Designing a minibinder for a phage tail terminator-like protein

Target, a phage tail terminator-like protein from Endozoicomonadaceae: MLSPVISALNQHLTGLDIGLPIAWENITPPDVSGSWLAVFFVPADTVGSTLGDTGLDQTTGFFQIDINAPIGGGWAELCKHSDYIQRSFRIGKQLIYDGHSVYITSSSRTGARVESGWYRQTVTINWLSYNRRDGLPGEFYQPAVTIDDTANSLLPDIFN

Starting binder, 83 residues: NPEADKGTKLFIKVAKKMAKEDSPYIIEYYFHLMIDIIYDIDFSKKHLRIMRKLAKKEKKKTKNPFVKMFLKIIILALENELQ

In the starting complex, binder helices 2 and 4 lie against target strands bearing G92, Q94, Y103 and Y130, and nearby loops bearing L56, R90 and I91. Binder helix 1 meets the target's C-terminal region around L154 and I158. All structures and binding outcomes here are computed, not measured. Every mutation is in the binder, and each trial is compared with the running best, initially the starting design.

1. What happens with Y to W at position 39 and A to L at position 77? Prediction: The design ranks about the same, and neither mutation is kept. W39 retains the hydrogen bond to the target's I91 backbone and adds packing against G92 and K93, while L77 still touches target I91. Binder F31 loses target G92, possibly offsetting the gains.

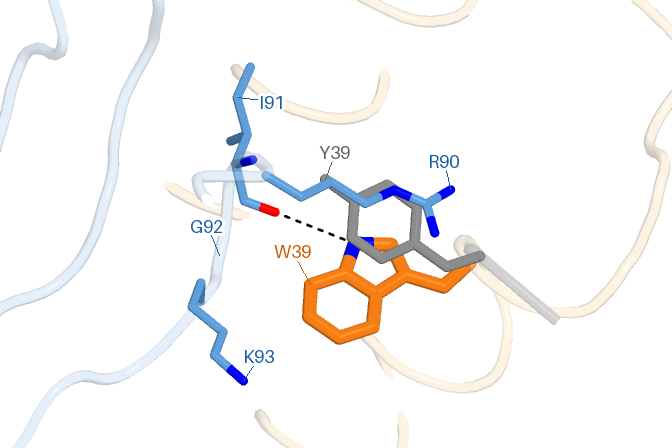
Y to W at position 39, with the old side chain gray, the new one orange, and target R90, I91, G92 and K93 blue. Only one of the repeated predictions is pictured each time, with dashes for its possible hydrogen bonds; only those that persist from model to model count as bonds in the text.

2. What about E to P at position 28 and K to R at position 72? Prediction: The pair is expected to hurt and is dropped. Proline cannot make glutamate's hydrogen bonds to target Q94 and Y103, and may distort helix 2. Position 72 loses its salt bridge to target D53, and the binder shifts.

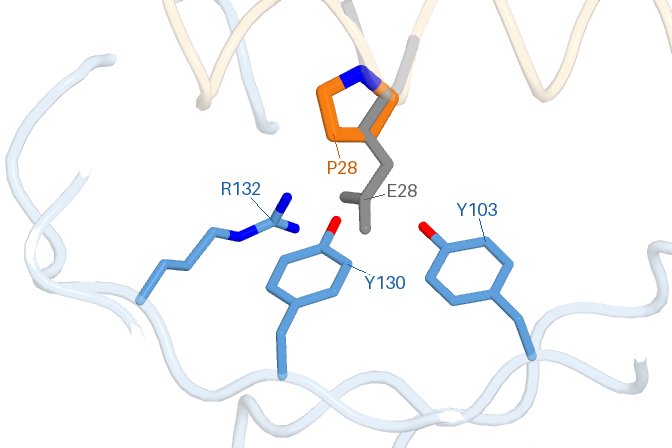
E to P at position 28 near target Y103, Y130 and R132, with the old binder overlaid on the new pose.

3. How do K to H at position 17 and K to R at position 59 fare? Prediction: Predicted affinity is essentially unchanged, so the running best stays. The binder moves and position 17 leaves target T150, while R59 preserves the positive charge and the salt bridge to target D53.

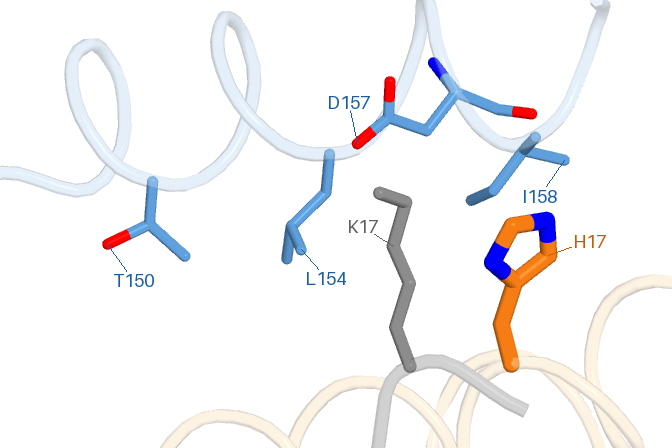
K to H at position 17, with target T150, L154, D157 and I158.

4. What follows from E to Q at position 28 and I to T at position 41? Prediction: The design ranks far worse and is discarded. Neutral Q28 bonds to target Y103 but no longer to Q94, and the smaller, more polar T41 loses target I158. The binder also repositions, and either mutation could be responsible.

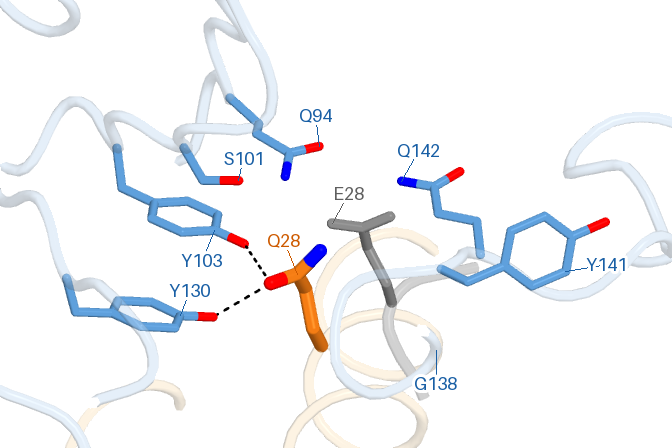
E to Q at position 28, with target Q94, S101, Y103 and Y130.

5. What do Y to K at position 29 and H to N at position 32 do? Prediction: They are expected to enhance affinity, and both enter the running best. K29 only grazes target I147, where tyrosine lay against I147 and A151. N32 keeps histidine's hydrogen bond to target Q94 with less packing. These contacts do not explain the gain.

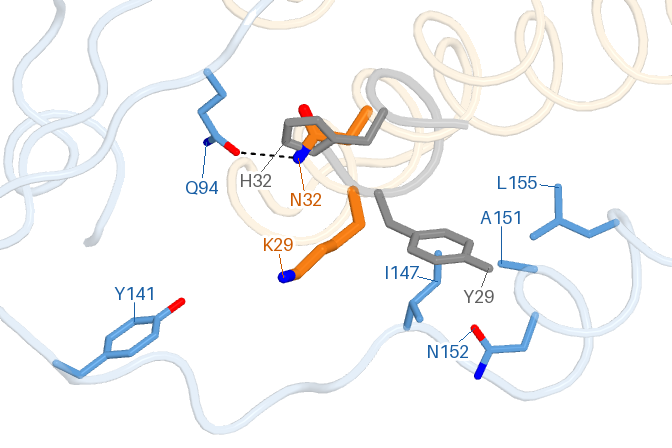
Y to K at position 29 and H to N at position 32, with target Q94, I147 and A151.

6. What about P to Q at position 65 and L to F at position 76? Prediction: Predicted affinity is much lower, and both are dropped. Q65 still touches target L56, while F76 keeps target T105 and adds L51. The contacts offer no clear cause.

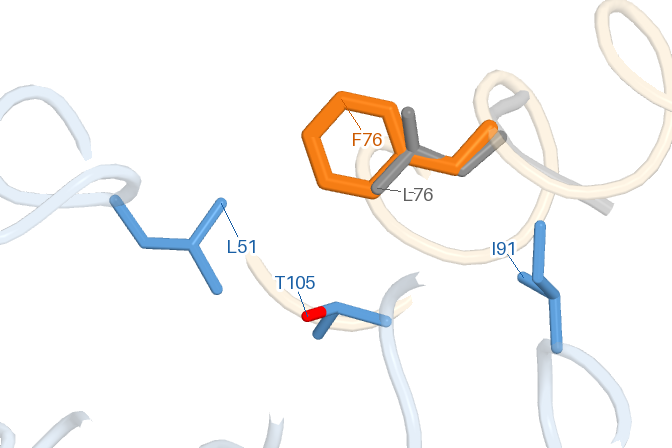
L to F at position 76, with target L51, I91 and T105.

7. How do L to A at position 10 and Y to L at position 25 compare? Prediction: The design ranks about level with the running best, which stays. The smaller A10 gives up target L154 but keeps I158, and position 25 trades target V145 for Y141. This suggests some latitude in packing against the target's C-terminal region.

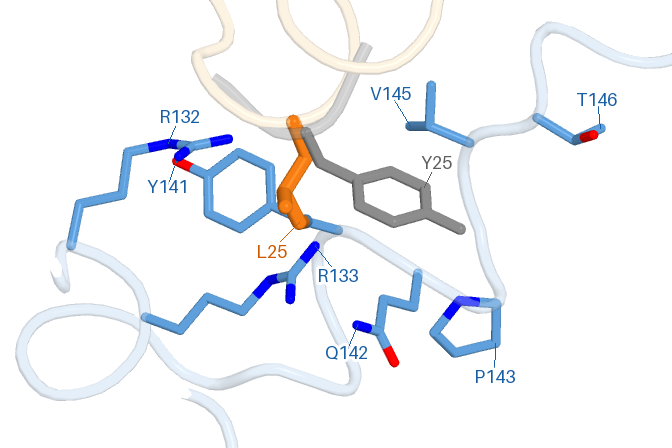
Y to L at position 25, with target Y141, Q142 and V145.

8. What comes of P to L at position 24 and F to H at position 70? Prediction: The design ranks better and becomes the running best. Proline had no lasting contact, whereas L24 rests against target Y130, R132 and F140. F70 only packed against target Y103, while H70 packs against and hydrogen-bonds to both Y103 and Y130. A polar ring plausibly suits these tyrosines, though the pair shares the credit.

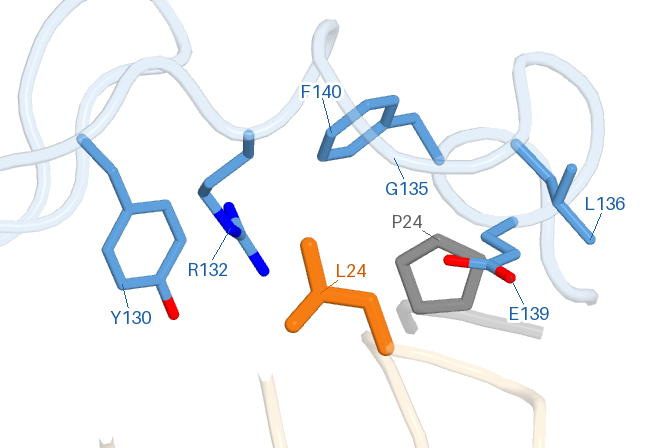
P to L at position 24, with target Y130, R132 and F140.

9. What happens with K to E at position 17 and I to P at position 73? Prediction: The pair is expected to reduce affinity sharply and is discarded. K17 and I73 touched target L154 and Y103 respectively, but the variant cannot be placed reliably on the target. Proline may break helix 4, and the charge reversal could also contribute.

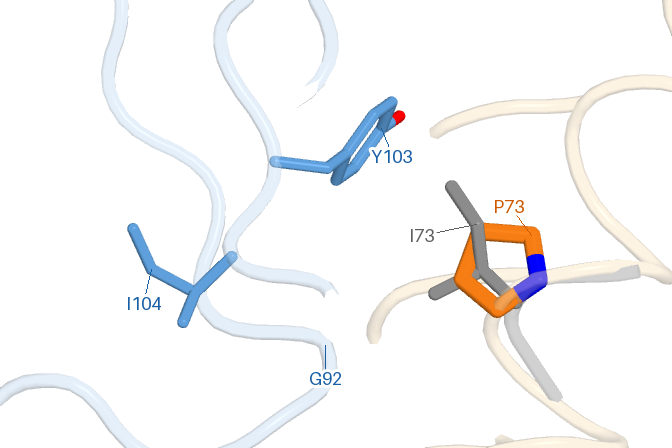
I to P at position 73, overlaid on the earlier design's pose, with target G92, Y103 and I104.

10. How do L to P at position 24 and F to Y at position 66 fare? Prediction: Predicted affinity is lower, so L24 and F66 stay. Restoring proline removes leucine's packing, and Y66 keeps target Y130 but loses L56 and G135, perhaps because its hydroxyl fits poorly. Binder H70 also parts from target Y130.

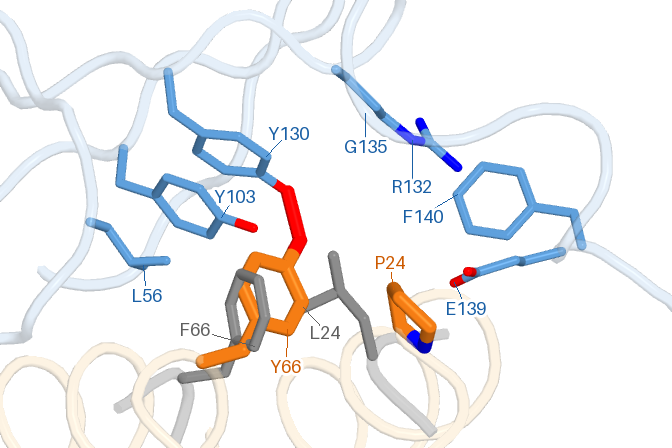
F to Y at position 66 and L to P at position 24, with target L56, Y130, R132 and F140.

11. What about D to E at position 22 and F to H at position 31? Prediction: Little change in affinity is expected, and neither is kept. Loop position 22 has no stable target contact either way. H31 still lies against target Y103 and replaces packing against target G92 with a hydrogen bond to its backbone, apparently an even trade.

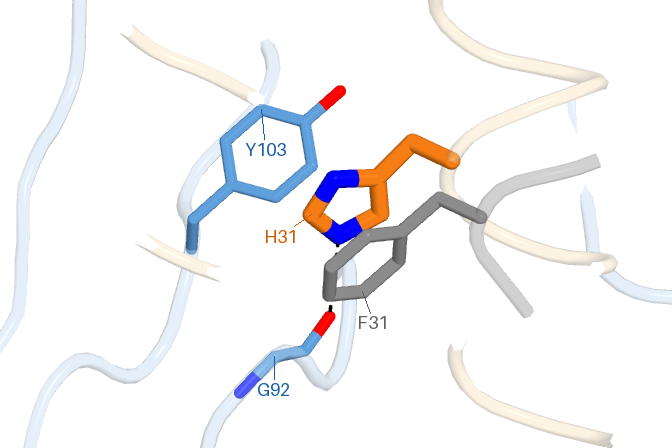
F to H at position 31, with target G92 and Y103.

12. What follows from L to Y at position 24 and Y to F at position 39? Prediction: The pair is expected to hurt greatly and is dropped. The bulkier Y24 touches target L56 instead of Y130, R132 and F140. F39 retains target R90 but lacks the hydroxyl that bonded to the I91 backbone. Binder E28 also loses its salt bridge to target R132.

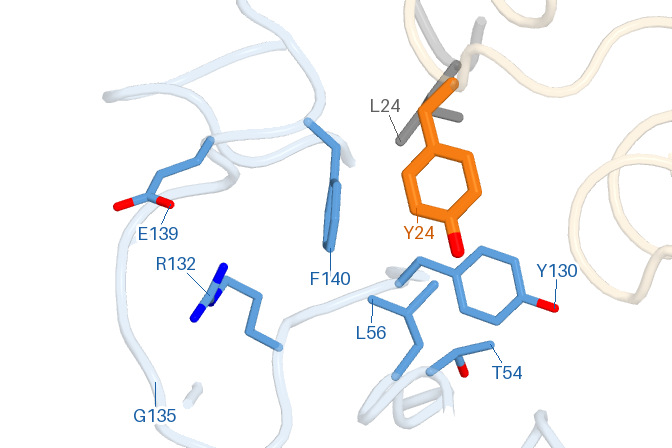
L to Y at position 24, with target L56, Y130, R132 and F140.

13. What do E to N at position 28 and F to L at position 66 do? Prediction: The design ranks far worse, leaving the running best in place. E28 bonded to target Q94 and Y130 and paired with R132, whereas the shorter, neutral N28 bonds to target Y103 and E139. L66 trades target L56 and G135 for L51 and T54. Both the lost charge and the lost ring may matter.

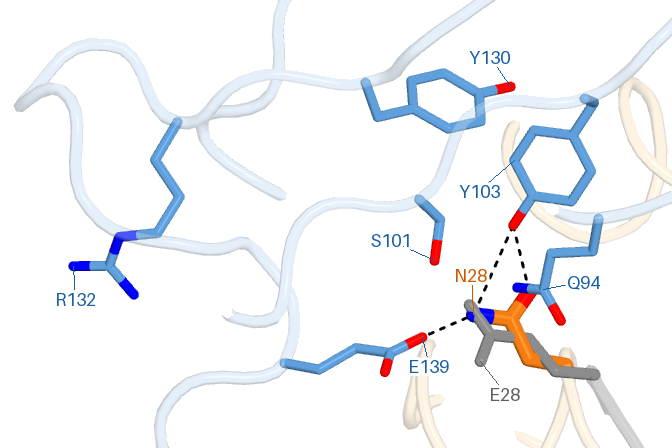
E to N at position 28, with target Q94, Y103, Y130, R132 and E139.

14. What comes of L to E at position 10 and A to F at position 77? Prediction: Predicted affinity is far lower, and neither is kept. L10 touched target I158 and A77 touched target I91, but no reliable complex emerges for the variant. A charge may be unwelcome at the first hydrophobic contact, or a rigid ring may crowd the second.

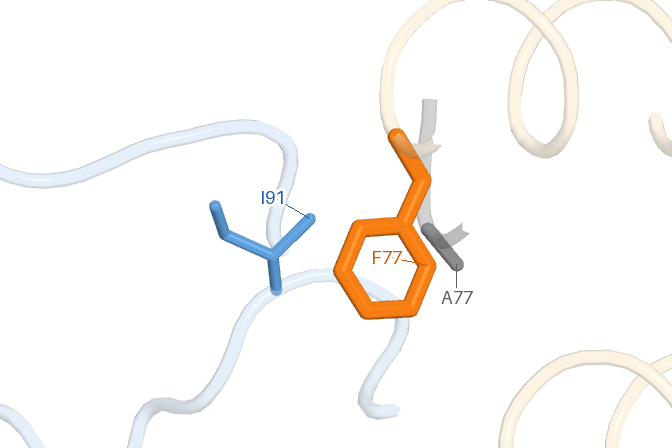
A to F at position 77, with target I91.

15. How do K to Y at position 29 and H to F at position 70 compare? Prediction: These reversions are expected to reduce affinity, so K29 and H70 stay. Position 29 touches target I147 either way. F70 keeps its packing against target Y103 but loses the hydrogen bond there and all contact with Y130, making it the likelier cause.

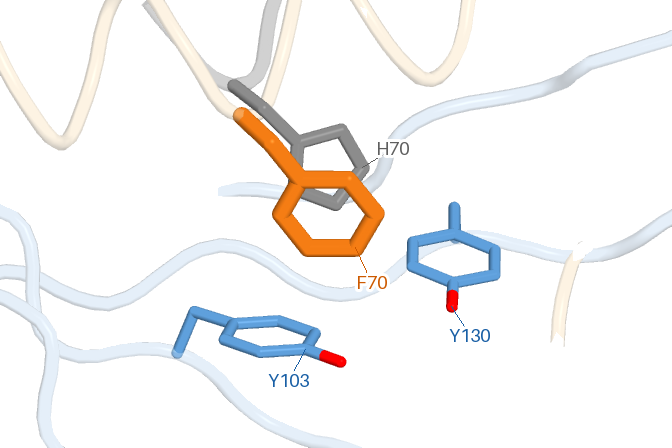
H to F at position 70, with target Y103 and Y130.

16. What happens with L to I at position 24 and E to D at position 28? Prediction: The design ranks worse and is set aside. I24, branching nearer the backbone, retains only target Y130. The shorter D28 bonds to target Q94 and Y103 but misses Y130 and the R132 salt bridge. Shape and reach seem to matter even when chemistry is conserved.

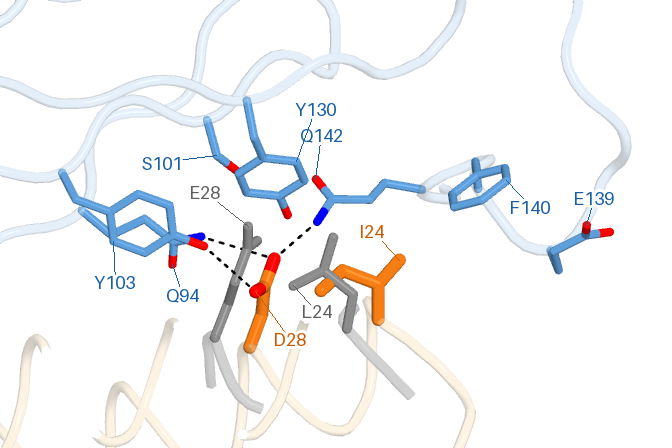
E to D at position 28 and L to I at position 24, with target Q94, Y103, Y130 and F140.

The best design overall comes from trial 8 and ranks far better than the start. It carries P to L at position 24, Y to K at position 29, H to N at position 32 and F to H at position 70, and its interface is modelled with confidence.

Final binder: NPEADKGTKLFIKVAKKMAKEDSLYIIEKYFNLMIDIIYDIDFSKKHLRIMRKLAKKEKKKTKNPFVKMHLKIIILALENELQ

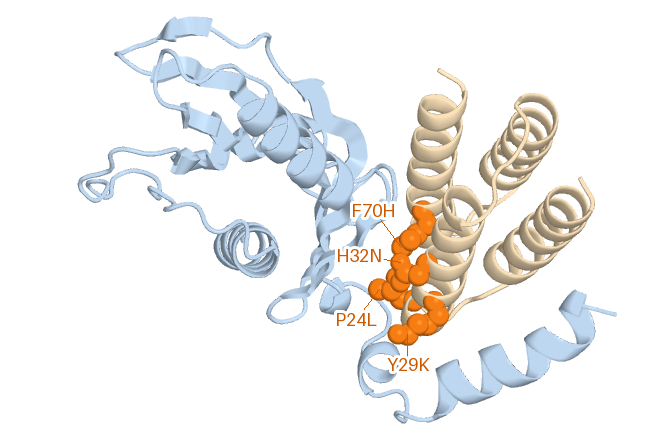
The final complex, with the target pale blue, the binder pale orange and side chains that differ from the start as orange spheres.

Because mutations came in pairs, preferences at single positions are inferences. The predictions favor an interface centered on target Y103, Y130 and R132. On binder helix 2, that means leucine at 24 for packing, a long acidic side chain at 28 to reach target Q94, Y130 and R132, and an aromatic hydrogen-bond donor at 39 for the target's I91 backbone. K29 and N32 are favored together. On helix 4, they favor phenylalanine at 66 and histidine at 70 to bond to both tyrosines, alongside hydrophobic packing from M69 and I73.

The predictions disfavor designs that shorten or neutralize binder E28, replace L24 or F66, or put proline at 28 or 73. They also weigh against Q65 with F76, and E10 with F77. Binder positions 22, 25, 31 and 59 appear more tolerant, and extra contacts alone do not ensure higher predicted affinity.